Nanobody variants against a Burkholderiaceae DUF1643 protein

The target was a DUF1643 domain-containing protein from Burkholderiaceae, and the sequence used may represent a single domain of it. The binder was a nanobody (VHH) of 120 residues.

Target sequence: MKRLITQALDGEAGCILSDCEQYRYRLWREWDRSAPGLGFIMLNPSSADHQVNDPTITRCLQRALAGKYGRLEVVNLFPLRSTDPDGLLTHPAPLGDRPDRNECAIMDALDRCSLVICAWGAHKAAPARAAEVLRIVRMCGRGNLLYHLGLNKDGSPKHPLYIAKTKRPEPFTSIPVTQVNREYAPHR

Starting nanobody sequence: EVQLVESGGGLVQPGGSLTLSCAASGSTSGIIFMAWYRQAPGKKRELVAGILSRGYKYYMDSVKGRFTISRDNAKNSVYLQMNSLRAEDTAVYYCAALARVAEDVFEEYWGQGTLVTVSS

Here is the predicted structure of the unmutated complex.
Amino acid sequence: MKRLITQALDGEAGCILSDCEQYRYRLWREWDRSAPGLGFIMLNPSSADHQVNDPTITRCLQRALAGKYGRLEVVNLFPLRSTDPDGLLTHPAPLGDRPDRNECAIMDALDRCSLVICAWGAHKAAPARAAEVLRIVRMCGRGNLLYHLGLNKDGSPKHPLYIAKTKRPEPFTSIPVTQVNREYAPHR
Amino acid sequence: EVQLVESGGGLVQPGGSLTLSCAASGSTSGIIFMAWYRQAPGKKRELVAGILSRGYKYYMDSVKGRFTISRDNAKNSVYLQMNSLRAEDTAVYYCAALARVAEDVFEEYWGQGTLVTVSS
């Protein structure tokens, strides 16, 4: 694994890549070591690294700044770097170059966080992997950190690019959304 | 199907040490996480320590620095070294495992428990 770092006066920016660079296991930004961290668990990485943000990372960073956090941690259900998430369905090893490496990176990142936003969206690659990750996080004693910015109809948590910056995170319960919801009409 | 068998519990004086062992048998190839929980009389079960196979380790705050979890992947076994034991560590200790049994099916397995009594 490669640990890539850009140092700054008040903190650091970094990521962890596989040696082949096909996988990003962890990405962070730190600007205030005295304040707590905000985490995101998303579907899979795109183009961001230790030096460059993409639009999703920029949105996550803006939310962390607005919430008075001092650190951003970004991890994913799949470590495979792809701008097209359909690549997760065809790639022979979407879960990484070694067993458990992504799960360990998830837990190491969450140990730096006081709140974690689940935000992997409704892509068809997500449900089985999300269930595994959520079980690991809960069994490692971090389930109380899990929040979301709203749920899609299938119960998956919405991606942060599609959510107003003022949306308050809500606890992500372990209870599955298993019923047909006929009711949206009266409220909206 | 996974069976978990704990051993190593017993009566110990405050300040003493014990090693708990948990051996997994059966369909163990899908195990991704193993942990120790404990439950004292009249209290809720709490996670004491957990381990992923590649070395992420969790400890509850009150045991940090006193307890060490380790895993032998070849034997599918997890160990809890408990040092500097205190009366509040008295509990039934349970081994637990999370296993992937199919692509999107995960099961939790639990041992029968082993009693640790720290007598003052």

The site was mostly helical. One stretch of the target carried E103, C104, M107, D108 and D111, with D100 in the preceding loop, and another ran from A128 through E132, R135 and M139 to R142. All structures and binding effects described here were predicted by computation, and none was measured at the bench. Each candidate made one swap in the nanobody and was compared with the parent sequence, meaning the best design up to that point.

R54→G in CDR2 improved predicted binding. The arginine had rested against target P99 and D100, with its positive charge close to that of target R98. Glycine only grazed target D100 and C104, and the nanobody shifted, giving up contacts from its CDR3 to target A131 and M139. Relief from charge repulsion or crowding may have outweighed those losses. G54 became part of the parent sequence.

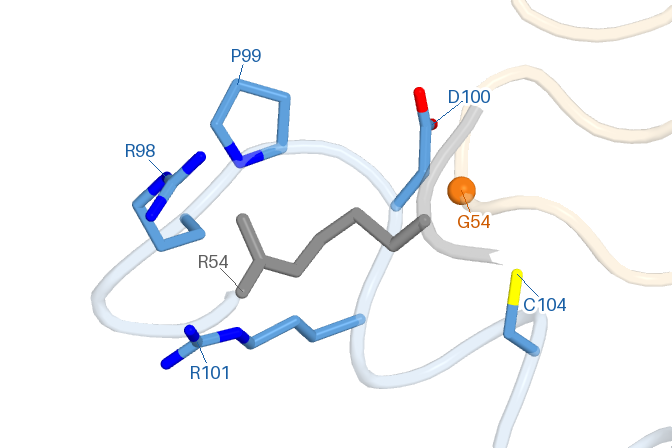
R54→G beside target R98, P99 and D100, with the old side chain in gray, the new residue in orange and target residues in blue. The close-ups each come from a single predicted structure, whose polar contacts are dashed; a bond that most other predictions lack is treated as absent in the text.

With Y56→W in CDR2, the modelled complex was likely looser than with the parent sequence. Tyrosine had lain against target C104, M107, D108, D111 and C140 and hydrogen-bonded to D111. Tryptophan kept that bond and added one to the target M107 backbone, but lost C104 as the binder moved. The larger ring perhaps fitted less well between the helices, despite the extra bond.

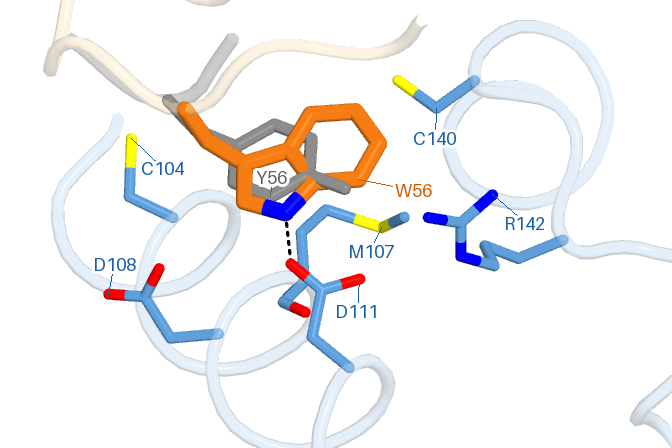
Y56→W among target C104, M107, D108, D111 and C140.

The L52→W variant was predicted to bind worse and was dropped. This CDR2 leucine had touched target E103 and C104, whereas tryptophan met D100, C104 and I136. The repositioned binder gained hydrogen bonds through Y37 and S53, but its Y56 lost target M107 and D111, including the hydrogen bond. Extra bulk at position 52 appeared to come at the expense of the nearby tyrosine.

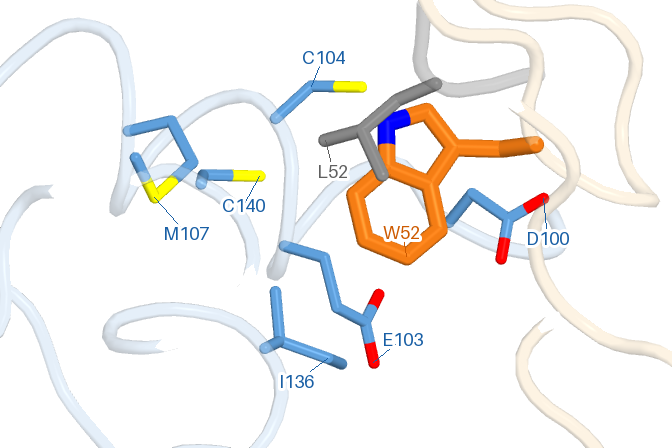
L52→W with target D100, E103, C104 and I136.

V105→Y in CDR3 had no appreciable effect on computed binding to the target. Valine had only brushed target A185, and tyrosine made similarly faint contact with target V180 and N181. Neither side chain seemed engaged enough to matter, and the parent sequence kept valine.

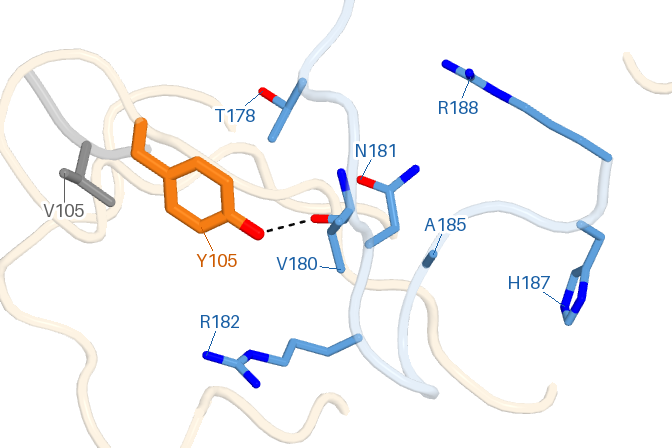
V105→Y near target V180, N181 and A185.

For E108→W in CDR3, the predicted verdict on binding was neutral. Glutamate had formed a salt bridge with target R135, while tryptophan leaned on target M139 instead. The binder shifted, its F33 and L47 leaving target C140 and its Y58 leaving target R142. The new hydrophobic contact may have roughly offset these losses. The swap was not carried forward.

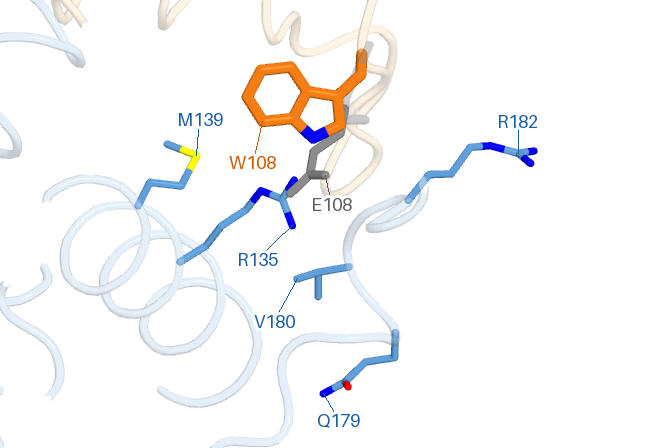
E108→W beside target R135 and M139.

F106→E in CDR3 left predicted binding about the same. Phenylalanine had sat against target E132. Glutamate stayed there, bringing two negative charges together, but also formed a salt bridge with target R135. Elsewhere, binder G54 gained a backbone hydrogen bond to target D100 and binder K64 approached the like-charged target R142. Attraction and repulsion plausibly cancelled, and F106 stayed.

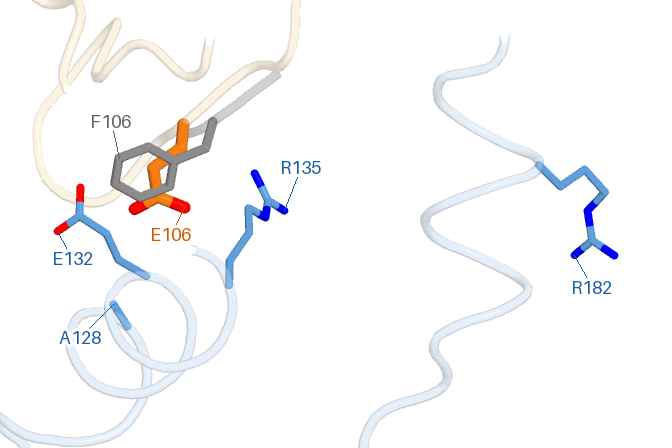
F106→E with target E132 and R135.

The complex bearing R100→Y in CDR3 was expected to be about as tight as that of the parent sequence. Arginine had made a salt bridge with target E132 while lying near the positive target R129. In a shifted pose, tyrosine contacted and hydrogen-bonded to E132 without that repulsion. One polar link apparently stood in for the other, and the binder kept R100.

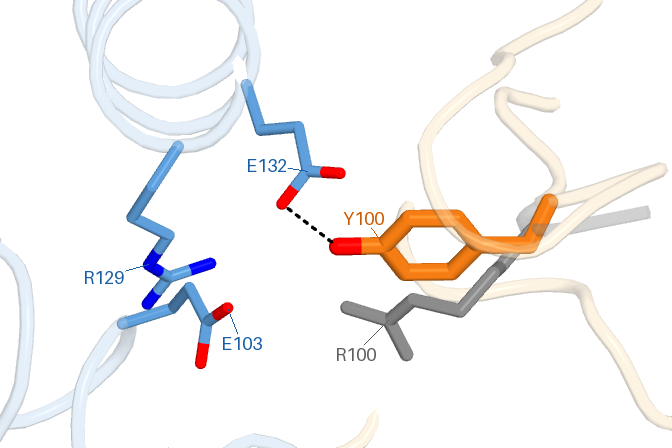
R100→Y with target E103, R129 and E132.

The Y58→W variant in CDR2 bound worse in the prediction and was set aside. Tyrosine had covered target C140, G141 and R142. Tryptophan hydrogen-bonded to the C140 backbone and still touched C140 and G141, but lost R142. A bulkier ring may have been hard to accommodate against this turn of the target chain.

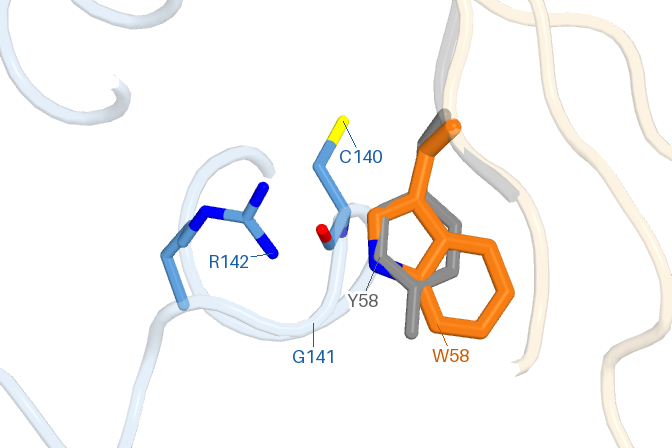
Y58→W beside target C140, G141 and R142.

L98→K in CDR3 was unfavorable for modelled binding. Both side chains reached target M139, but lysine placed a positive charge beside target R135. The binder moved, and its L47 lost target C140, although its R100 gained a salt bridge with target E103. An uncharged, hydrophobic side chain probably suited this spot between a methionine and an arginine better.

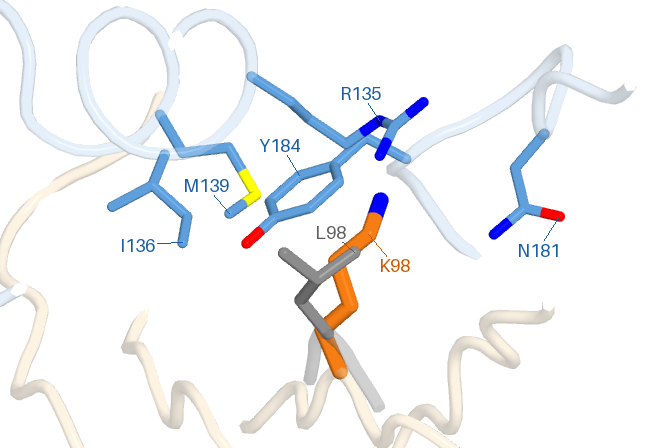
L98→K near target R135, I136 and M139.

For F106→R, the computed verdict was unfavorable. Arginine preserved the phenylalanine's contact with target E132 and added a salt bridge to it, while binder R100 gained one with target E103. These contacts did not explain the result, although the accompanying change in pose may have carried a cost.

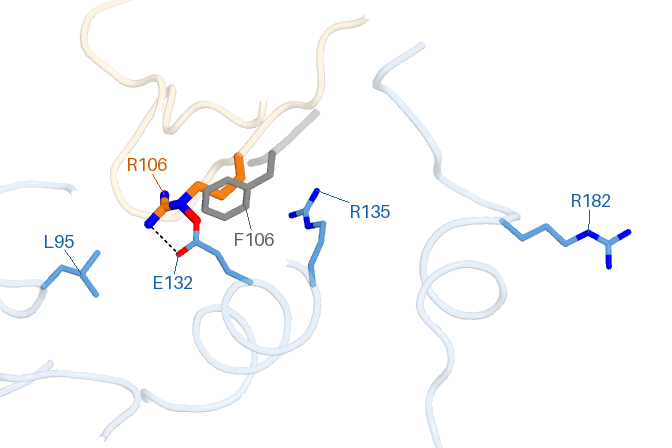
F106→R with target L95, E132, R135 and R182.

R100→D weakened predicted binding. The arginine's salt bridge to target E132 gave way to two neighboring negative charges, and the nanobody settled differently. Tyrosine had been tolerated here, so the loss of positive charge alone was an unlikely cause. More probably, aspartate repelled a residue with which both arginine and tyrosine could bond.

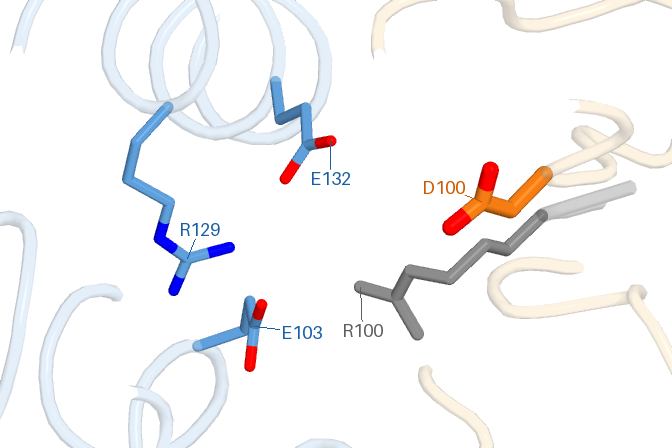
R100→D with target E103, R129 and E132.

With G54→K, the predicted complex was likely looser than with the parent sequence. Glycine had lightly touched target D100 and C104, whereas lysine found no lasting partner and the binder changed position. Both lysine and the original arginine thus fared worse than glycine, suggesting that a long, positive side chain did not suit this part of CDR2.

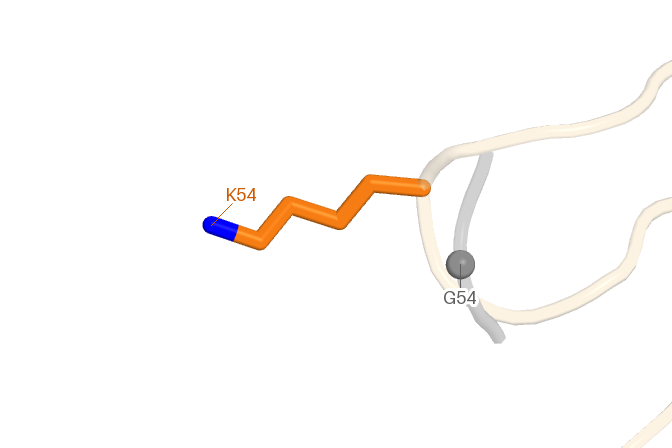
G54→K, with the old binder laid onto the new pose and no target residue close enough to be drawn.

The F106→H variant was computed to bind worse and was dropped. Histidine stayed against target E132 and added a hydrogen bond to it, while the pose changed and binder K64 came near target R142. That pairing of like charges had also appeared with the neutral F106→E, so it hardly accounted for the decline. As with arginine, a polar bond from this position to target E132 brought no net benefit.

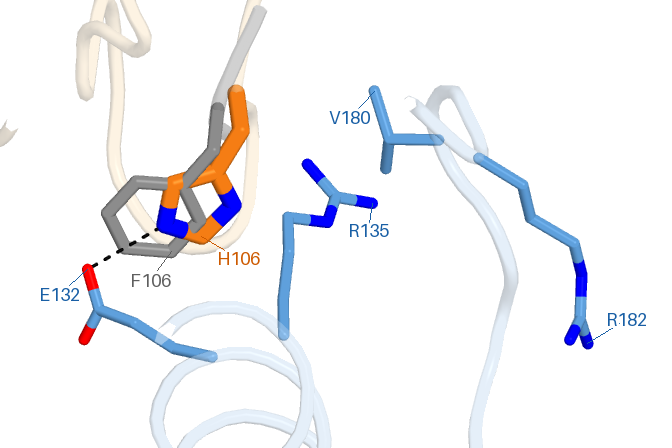
F106→H near target E132 and R135.

E103→N in the binder's CDR3 made no real difference to predicted binding. Neither glutamate nor asparagine held a consistent contact with the target, which probably explained why removing the charge mattered little. Binder L47 lost touch with target C140 without an evident penalty. The parent sequence was unchanged.

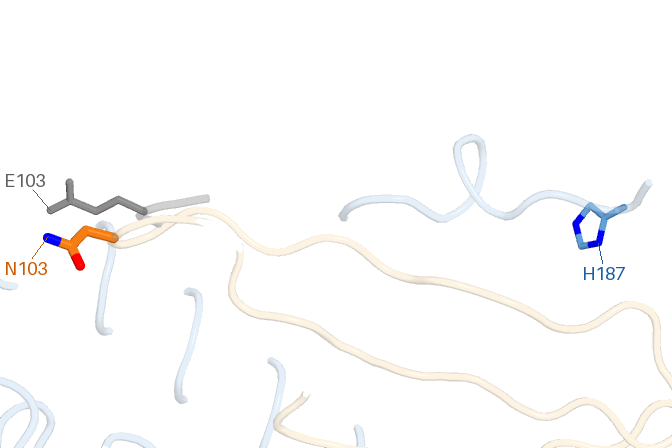
Binder E103→N with target H187.

For D104→Y in CDR3, the predicted verdict was favorable. Aspartate had touched only target A128, while tyrosine extended across A128, R129 and E132. Binder R100 also gained a salt bridge with target E103, and binder F106 reached target R135. The broad ring probably helped by covering more of the helix, where even charged side chains offer nonpolar stems. Y104 joined G54 in the parent sequence.

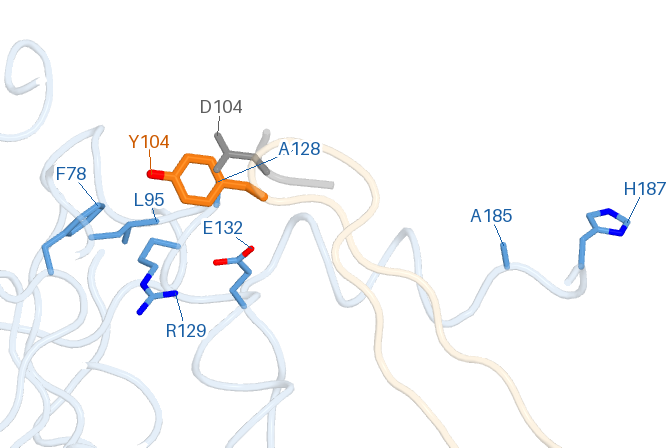
D104→Y among target L95, A128, R129 and E132.

Y58→V improved predicted binding by a large margin. Tyrosine had spanned target C140, G141 and R142, whereas valine touched only C140. Binder G54 gained a backbone hydrogen bond to target D100, and binder Y56 lost target C140. The same bond had appeared with Y58→W, so it could not explain the gain alone. The order of valine, then tyrosine, then tryptophan suggested that a compact side chain let CDR2 sit more comfortably. V58 was carried forward.

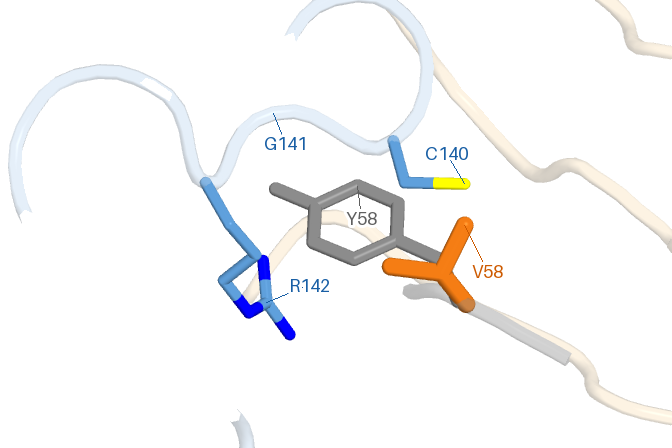
Y58→V beside target C140, G141 and R142.

The modelled complex bearing R100→L was likely far looser than that of the parent sequence. Arginine by now formed salt bridges with both target E103 and E132, while leucine scarcely reached E132. As the binder shifted, its Y104 lost target L95 and R129, and its F106 lost target I136. Unlike arginine or tyrosine, leucine could offer no polar side-chain link, which may have been needed to hold the surrounding loop in place.

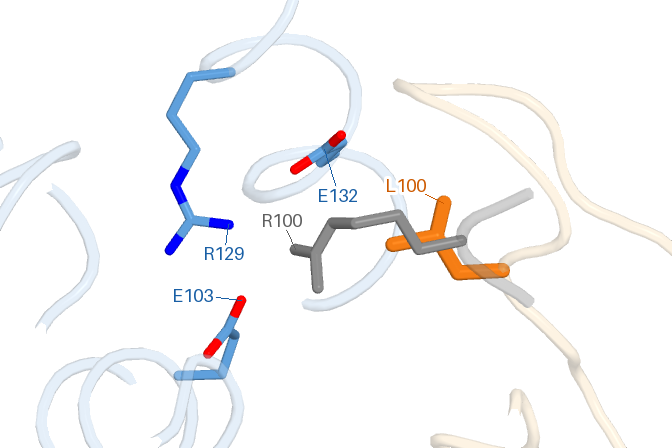
R100→L with target E103, R129 and E132.

The S53→Y variant in CDR2 showed neither gain nor loss in predicted binding. Serine had hydrogen-bonded to target D100 through both backbone and side chain. Tyrosine lay against D100 instead, and the bond from binder G54 to that residue also disappeared. Binder Y56 exchanged target D108 for C140. Ring contact may have compensated for the lost bonds, and serine was retained.

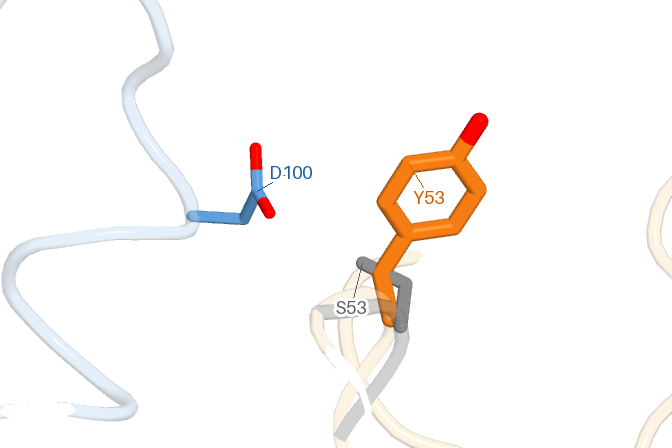
S53→Y beside target D100.

The best design overall combined R54→G, Y58→V and D104→Y. It was predicted to bind far better than the starting nanobody, and its interface was modelled with confidence.

Final nanobody sequence: EVQLVESGGGLVQPGGSLTLSCAASGSTSGIIFMAWYRQAPGKKRELVAGILSGGYKVYMDSVKGRFTISRDNAKNSVYLQMNSLRAEDTAVYYCAALARVAEYVFEEYWGQGTLVTVSS

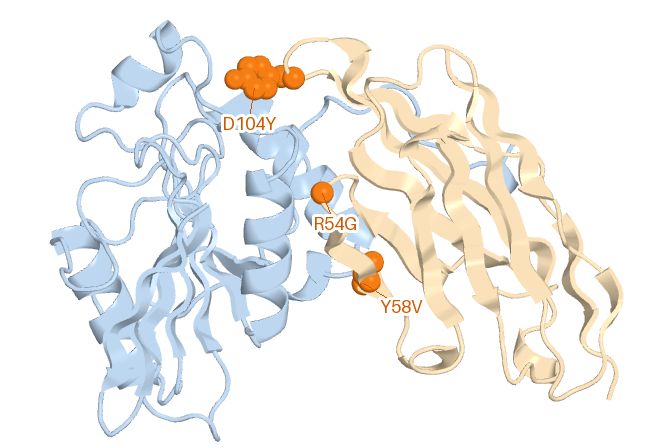
The whole final complex, with the target in pale blue, the binder in pale orange and the side chains that differ from the start as orange spheres.

Taken together, the predictions favored an interface carried by CDR2 and CDR3. In CDR2 they preferred glycine at 54, whose backbone joined binder S53 in hydrogen bonding to target D100, and a compact valine at 58 against target C140. Leucine suited position 52, beside target E103 and C104, and tyrosine suited 56, where it lay on target M107 and bonded to D111. In CDR3 they favored a hydrophobic leucine at 98 against target M139, a residue at 100 able to bond with target E132 (arginine also reached target E103), and tyrosine at 104 across target A128, R129 and E132. No replacement tried at 106 bettered phenylalanine, although glutamate matched it. Binder I32, F33, R45, L47 and W110 also touched the target but were never varied.

The predictions disfavored tryptophan at binder positions 52, 56 and 58, long positive side chains at 54, lysine at 98, aspartate or leucine at 100, and arginine or histidine at 106. Binder positions 53, 103, 105 and 108 each tolerated the one swap tried. Several candidates gained a hydrogen bond or salt bridge and still had weaker predicted binding, so side chains that suited the local space and charge appeared to matter more than added bonds.